# Designing a minibinder against a fungal glutathione peroxidase

The target is glutathione peroxidase from Basidiomycota, possibly a single domain of it.

Target sequence: MTSEEIKKKVEDAINDHAIVAFTKSHCPYCKATKKTFEELNKEIHVVELDQCEDGAEIQAYLKTKTGQGTVPNIFIHQNHIGGNSDLQKLKEEGELLKMFH

Starting binder: QGPLSLEELKALMKYFEENYDKISLKFVEEEERRLERMLRNPNISKEVRKKAEFFLEHVRDNKEMAKKLGN

Predicted complex (target, then binder):
Amino acid sequence: MTSEEIKKKVEDAINDHAIVAFTKSHCPYCKATKKTFEELNKEIHVVELDQCEDGAEIQAYLKTKTGQGTVPNIFIHQNHIGGNSDLQKLKEEGELLKMFH
Amino acid sequence: QGPLSLEELKALMKYFEENYDKISLKFVEEEERRLERMLRNPNISKEVRKKAEFFLEHVRDNKEMAKKLGN
Repeated sequence: MTSEEIKKKVEDAINDHAIVAFTKSHCPYCKATKKTFEELNKEIHVVELDQCEDGAEIQAYLKTKTGQGTVPNIFIHQNHIGGNSDLQKLKEEGELLKMFH
Repeated sequence: QGPLSLEELKALMKYFEENYDKISLKFVEEEERRLERMLRNPNISKEVRKKAEFFLEHVRDNKEMAKKLGN
């Protein structure tokens, strides 16, 4: 895919869903992220980068966009949250539920 | 090797998350033992204990990953 096609794919995923996480299937911290949203009864859109032909290009674009090259890479209402440890910090601070409104 | 503060636990957890596929087995085992020692200490705060327990569960996932990858 071209770099513009990659950009569009990523931006559409972020813009079309309230919660999106870019993940890899073997990442234990990606599993922890999914479980956190499940426990909150929040639907999450998951893009599994190791299950996509263009996953490496997507990951590179996300690093350019956000400064984060790692998974999980989490967005809530188009706001970049970060990884699982950033998500858990927001939850522990009581700030996570506020992000859903 | 002394106990981790709450802030050190948070920082170490972020490091393990960011490098889950690269952390050496030796380093993971060292931190696993450190967390286990901390949890045996009755004097750590409830907040530190809760965080250490949560992190230890994930460190064990890192250990299994390191074994599978030969790190």

Every structure here is computed, and every verdict on binding comes from a prediction about the interface rather than a measurement.

## 1. E17F, K51H and F54Q

Is a variant carrying E17F, K51H and F54Q predicted to bind more or less avidly than the starting design, our running best? Less avidly.

The binder's Glu17, on helix 1, lies against the target's Tyr29, Gly83 and Asn84. It hydrogen-bonds to Ser85 and to the backbone of Asn84 and Ser85, which a phenyl ring cannot do. On helix 3, Lys51 forms a salt bridge with target Glu92, and Phe54 rests on target Gln88. The variant cannot be placed reliably, so its new contacts are unknown, and any of the swaps could be responsible.

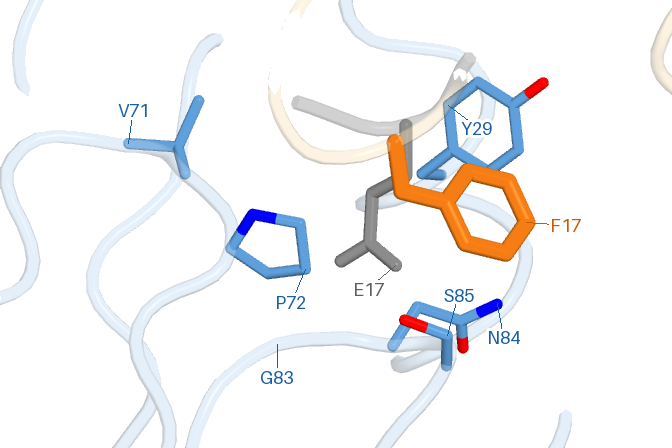
E17F overlaid on the earlier pose near target Tyr29, Asn84 and Ser85, with the old side chain gray, the new one orange and target residues blue. Here and below, any dashes link polar atoms that lie close in one sampled model; the text counts only contacts that most of the models share.

## 2. E17T and Y20V

Which way does predicted affinity move with E17T and Y20V? Downward.

The binder's Tyr20, in a loop, covers the target's Cys27, Pro28 and Tyr29. Valine offers much less surface, and threonine is probably too short to reproduce the hydrogen bonds of Glu17. No dependable binding geometry emerges to test either idea.

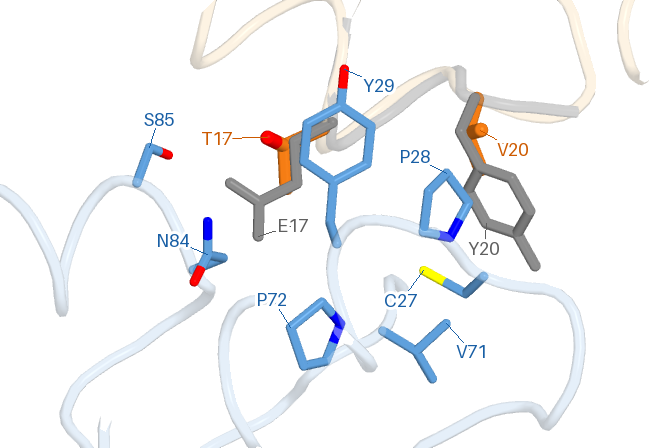
E17T and Y20V overlaid on the earlier pose, beside target Cys27, Pro28, Tyr29, Asn84 and Ser85.

## 3. M13R and Y20L

What is the predicted effect of M13R and Y20L on binding? Decline.

The binder's Met13, on helix 1, has no consistent partner to lose, though arginine brings a new charge. Leucine keeps position 20 hydrophobic but lacks a flat ring to lay against target Pro28 and Tyr29. That may matter, but the modelled complex is too uncertain to say.

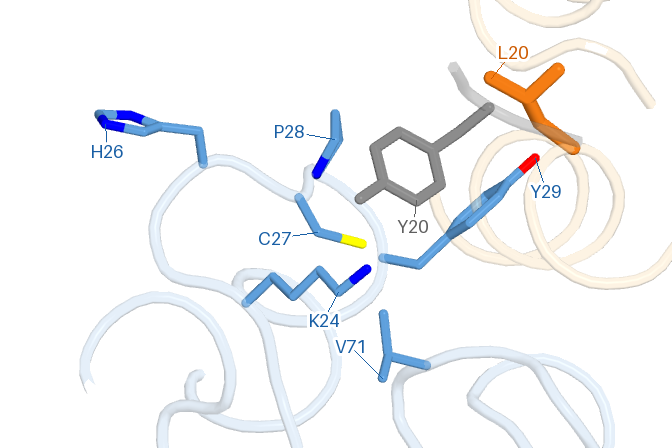
Y20L beside target His26, Cys27, Pro28 and Tyr29.

## 4. M13V and E17I

True or false: M13V and E17I are predicted to favor binding. False; they disfavor it.

Both put β-branched side chains, which helices tend to dislike, into the binder's first helix. Isoleucine also cannot accept the hydrogen bonds that Glu17 takes from the target's backbone. Both explanations are inferences, since the variant finds no convincing position on the target.

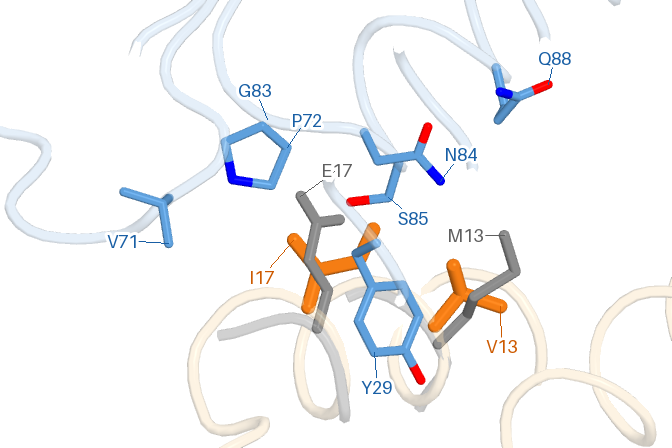
E17I and M13V overlaid on the earlier pose, near target Tyr29, Asn84, Ser85 and Gln88.

## 5. K14Q and E18L

Should we expect K14Q with E18L to bind more or less avidly than the running best? Less avidly.

On helix 1, the binder's Lys14 pairs with target Asp86, while Glu18 only grazes target Thr70. Neutral glutamine cannot keep that salt bridge, making K14Q a natural suspect. The variant's placement is unreliable, however, and E18L cannot be cleared.

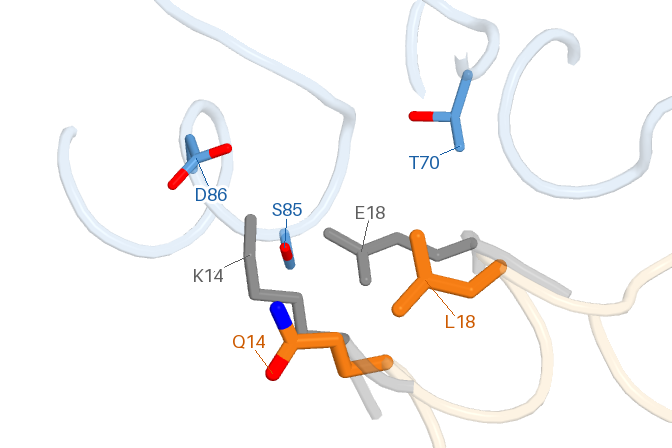
K14Q and E18L with target Thr70, Ser85 and Asp86.

## 6. F16L, E17D and F54Y

Where do F16L, E17D and F54Y take the computed affinity? Downward.

These look like gentle swaps. The binder's Phe16 only brushes target Tyr29, and tyrosine retains the ring that meets target Gln88. Aspartate keeps the charge of Glu17 but is one carbon shorter, so it may fall short of the target's Asn84 and Ser85. The prediction yields no trustworthy complex to confirm this.

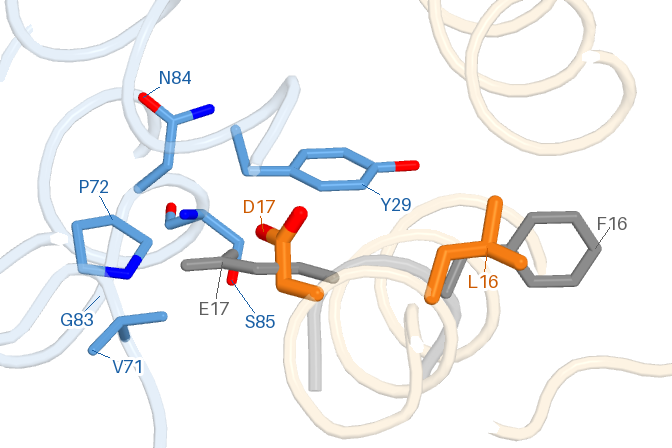
E17D and F16L overlaid on the earlier pose, near target Tyr29, Gly83, Asn84 and Ser85.

## 7. E18T and N62F

What verdict describes the modelled binding consequence of E18T and N62F? Decline.

The binder's Asn62, on helix 3, both touches and hydrogen-bonds to target Tyr29. Phenylalanine is bulkier and cannot make that bond, which plausibly costs more than altering the faint contact between Glu18 and target Thr70. Where this variant would sit remains unresolved.

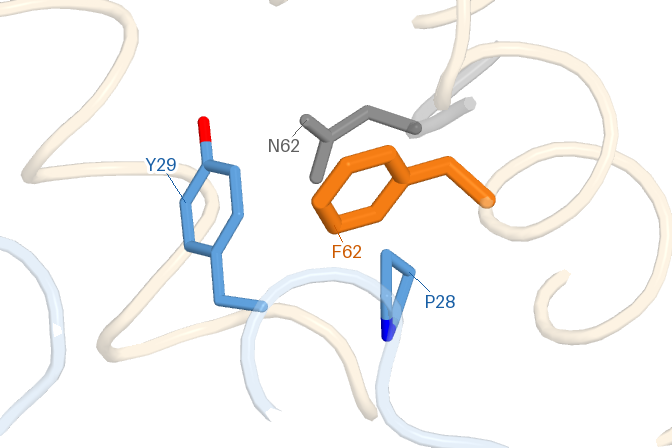
N62F next to target Pro28 and Tyr29.

## 8. E17V and E18D

True or false: the prediction favors E17V and E18D over the running best. False; it points to weaker binding.

Aspartate shortens the binder's already marginal reach toward target Thr70. Valine removes the carboxylate that engages target Asn84 and Ser85, probably the greater loss. Again no reliable complex forms, and the starting design remains the running best.

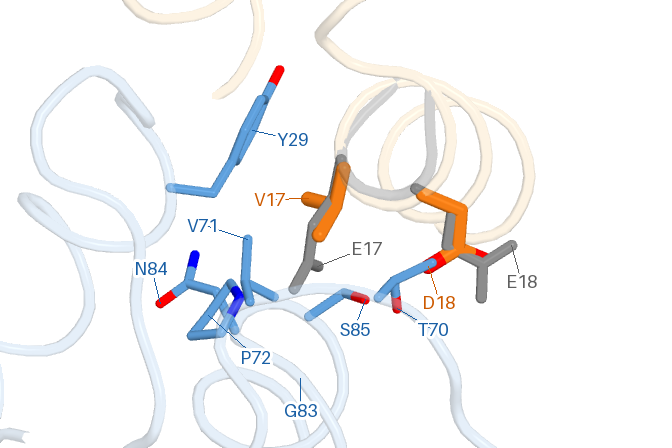
E17V and E18D overlaid on the earlier pose, near target Tyr29, Thr70, Asn84 and Ser85.

## 9. K10F, S24P and D61E

Is the variant with K10F, S24P and D61E predicted to bind more or less avidly? More avidly.

The binder's Lys10, on helix 1, has no regular partner, whereas Phe10 settles against target Ser85 and Lys89. A ring suits the hydrocarbon stem of a lysine, and the swap removes a positive charge nearby. Pro24 stays off the target in a loop, and Glu61 on helix 3 touches target Pro28 as Asp61 does. The new contact suggests K10F contributes, though it is not tested alone. All three swaps enter the running best.

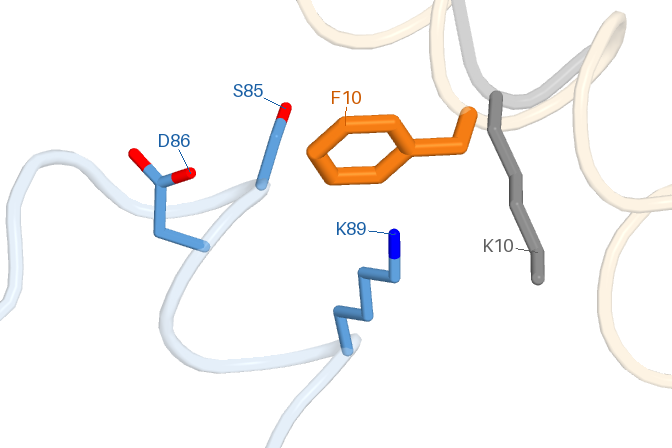
K10F beside target Ser85, Asp86 and Lys89.

## 10. F16A, Y20F and E47S

In which direction do F16A, Y20F and E47S shift predicted affinity? Downward.

The binder's Phe20 keeps the tyrosine's contacts and adds target His26. On helix 3, Ser47 hydrogen-bonds to target Glu92, where Glu47 puts one negative charge near another. Ala16, like Phe16, just skims target Tyr29. These contacts do not explain the decline, though losing the bulk of Phe16 might loosen the binder's own fold.

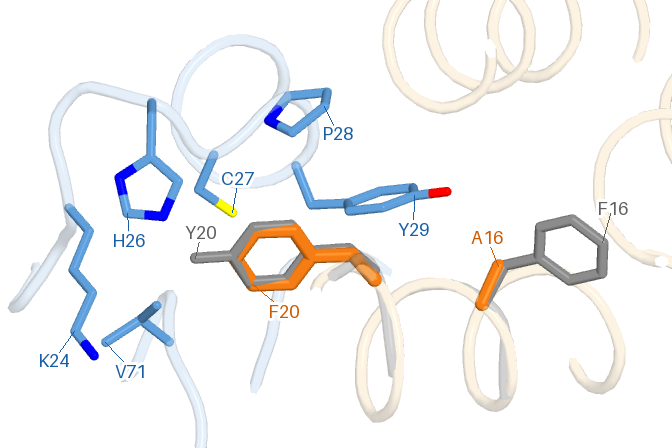
Y20F and F16A near target His26, Cys27, Pro28 and Tyr29.

## 11. E47L and F54M

What change in predicted binding follows E47L and F54M? None, or close to it.

Leu47 removes the binder's acid near target Glu92 and makes only glancing contact there. Met54 takes over the ring's contact with target Gln88. Elsewhere, binder Lys50 gains a salt bridge to Glu92, while His58 loses touch with target Ala32. Gains and losses may cancel, and neither swap is kept.

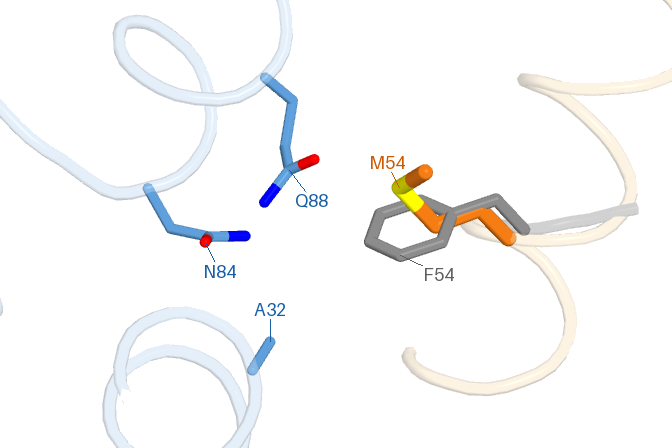
F54M with target Ala32, Asn84 and Gln88.

## 12. E17Q and E18Q

True or false: E17Q and E18Q would favor binding in the model. False; they disfavor it strongly.

In the running best, the binder's Glu17 also touches target Pro72, and Glu18 rests against target Thr70. Glutamine has nearly the shape of glutamate but no charge, and the variant has no credible docked position. Backbone NH groups at the start of a helix, as around target Asn84 and Ser85, often prefer an anion. This would fit every Glu17 replacement so far, though each has companion swaps.

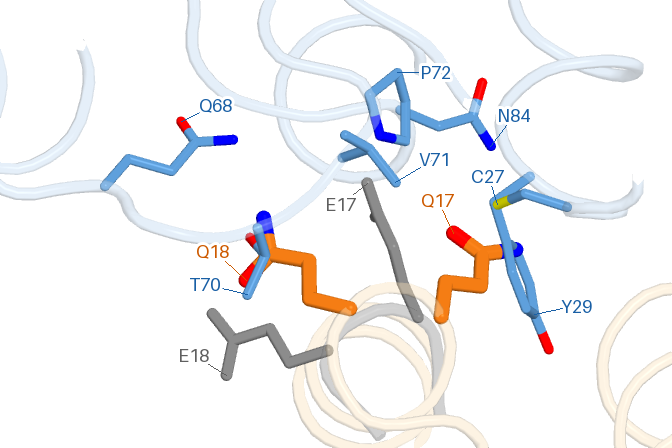
E17Q and E18Q overlaid on the earlier pose, near target Tyr29, Thr70, Pro72 and Asn84.

## 13. E17I, E18Y and F54L

Do E17I, E18Y and F54L make the expected binding more or less avid? Far less avid.

Isoleucine again strips the binder's position 17 of its hydrogen bonding. Tyrosine brings a large ring where Glu18 meets target Thr70, and leucine replaces the ring at target Gln88. The new contacts cannot be established, but the lost carboxylate at 17 is a recurring suspect.

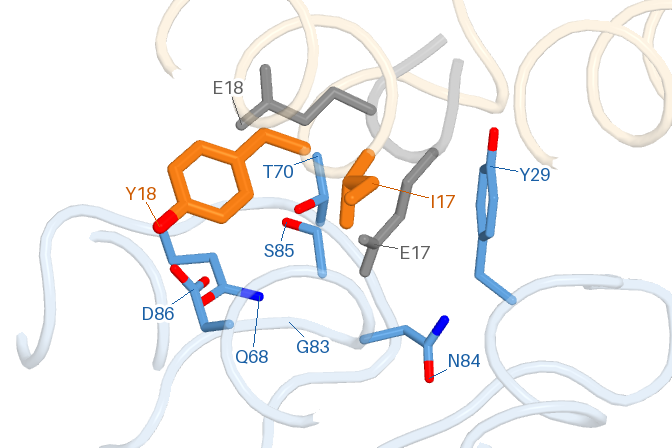
E17I and E18Y near target Tyr29, Thr70, Asn84 and Ser85.

## 14. K14L and E17W

Which way does modelled affinity go with K14L and E17W? Sharply downward.

The binder gives up both its salt bridge to target Asp86 and its carboxylate at neighboring Asn84 and Ser85. Hydrophobic side chains would leave those polar groups without partners, and tryptophan may also crowd the site. The model offers no secure placement.

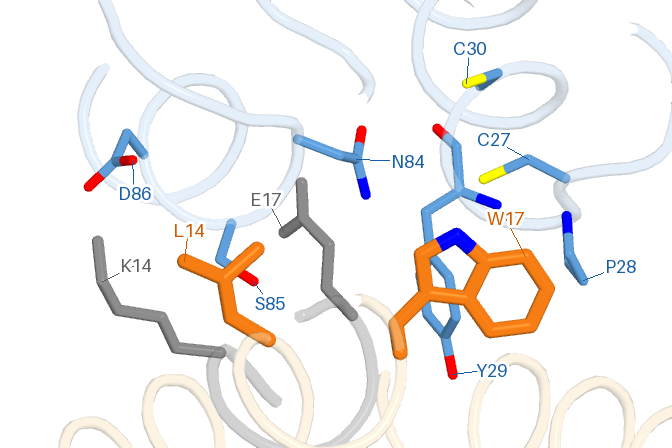
E17W and K14L overlaid on the earlier pose, near target Tyr29, Asn84, Ser85 and Asp86.

## 15. K50R and K51V

What verdict sums up the predicted effect of K50R and K51V? Improvement, and a large one.

In the running best, the binder's Lys51 pairs with target Glu92 while Lys50 has no lasting contact. Now Arg50 supplies the salt bridge and Val51 nestles against the same glutamate. The pair seems to divide the work, with a guanidinium for the charge and a compact hydrophobe for close contact. Both swaps join the running best.

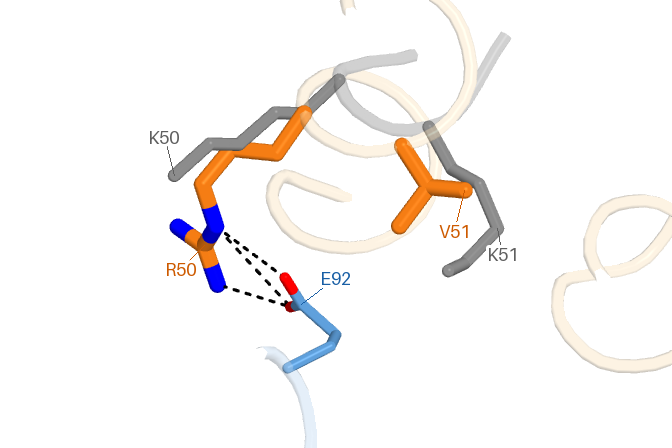
K51V and K50R around target Glu92.

## 16. K22E and H58P

True or false: K22E and H58P are predicted to favor binding. True.

The binder's loop position 22 stays clear of the target either way. His58 touches target Tyr29 and Ala32, whereas Pro58 touches Pro28 and Tyr29. Binder Phe54 now reaches target Ala32, Phe55 reaches Tyr29 and Asn62 reaches Pro28, although Met65 leaves target His26. Proline usually disrupts helices, but here it may let helix 3 sit closer. K22E could contribute too, and both are carried forward.

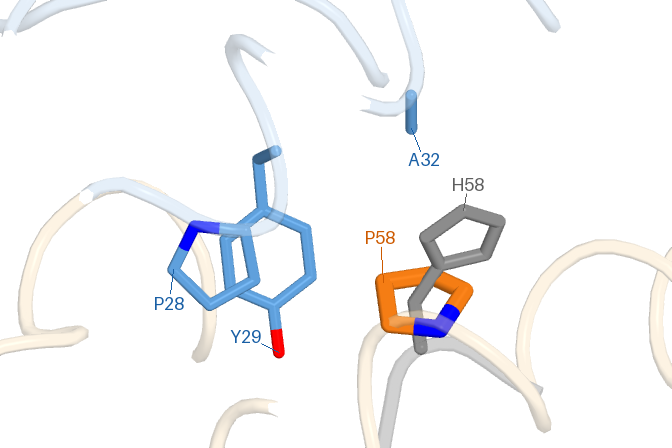
H58P against target Pro28, Tyr29 and Ala32.

## 17. E7D, P24S and N62T

Is the variant with E7D, P24S and N62T expected to bind more or less avidly? About equally avidly.

On helix 1, the binder's Glu7 forms a salt bridge with target Lys89, which the shorter Asp7 hardly reaches. Position 24 remains out of contact. Thr62 keeps the hydrogen bond to target Tyr29 but loses the asparagine's broader contact with Pro28 and Tyr29. Binder Met65 regains target His26, while Pro58 loses Pro28. The preserved hydrogen bond may explain why threonine is tolerated, and the running best stands.

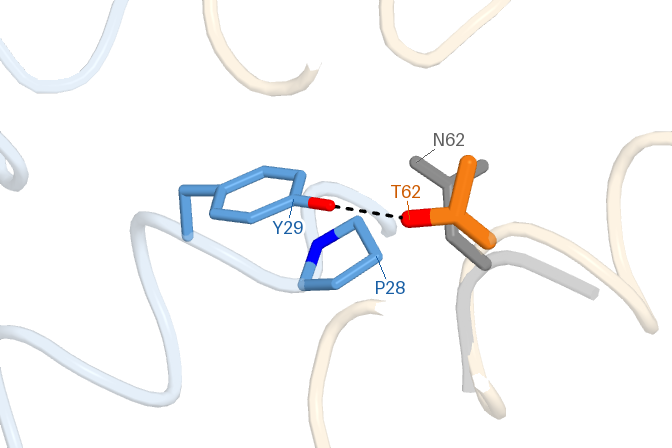
N62T beside target Pro28 and Tyr29.

## What the predictions favor

The best design overall comes from variant 16 and carries K10F, K22E, S24P, K50R, K51V, H58P and D61E. It has a confidently modelled interface and is predicted to bind far better than the starting design.

Final binder: QGPLSLEELFALMKYFEENYDEIPLKFVEEEERRLERMLRNPNISKEVRRVAEFFLEPVRENKEMAKKLGN

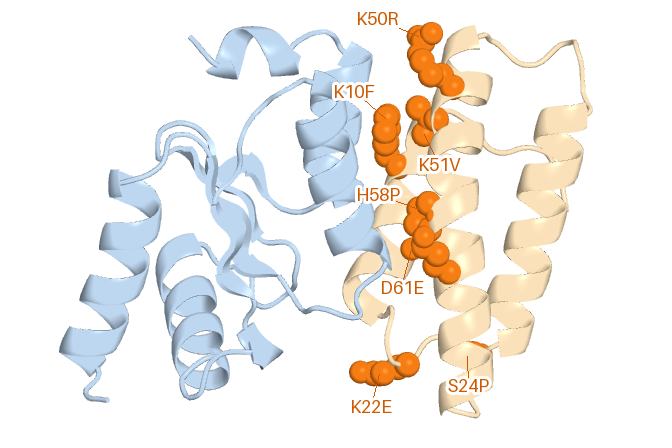
The final complex, with the target pale blue, the binder pale orange and side chains that differ from the start as orange spheres.

Because the swaps come in groups, the lessons for each position are inferences. The clearest is to keep the binder's Glu17, whose carboxylate meets the backbone of target Asn84 and Ser85. Beside it, the predictions favor Lys14 opposite target Asp86 and Glu18 against target Thr70.

Around the target's Pro28 and Tyr29, they favor rings and close contact from binder Phe16, Tyr20, Phe55 and Pro58, with a small hydrogen-bonding side chain, asparagine or threonine, at 62. Along the target's Gln88, Lys89 and Glu92, they favor hydrophobic Phe10, Val51 and Phe54 (methionine also appears tolerated at 54), with Arg50 answering the charge of Glu92. Binder Glu7 and Glu57 add salt bridges to target Lys89 and Lys35, though the first seems dispensable.

The predictions argue against shortening or neutralizing the binder's Glu17, removing the charge at 14, putting an aliphatic side chain at 20, or placing a bulky nonpolar ring at 62.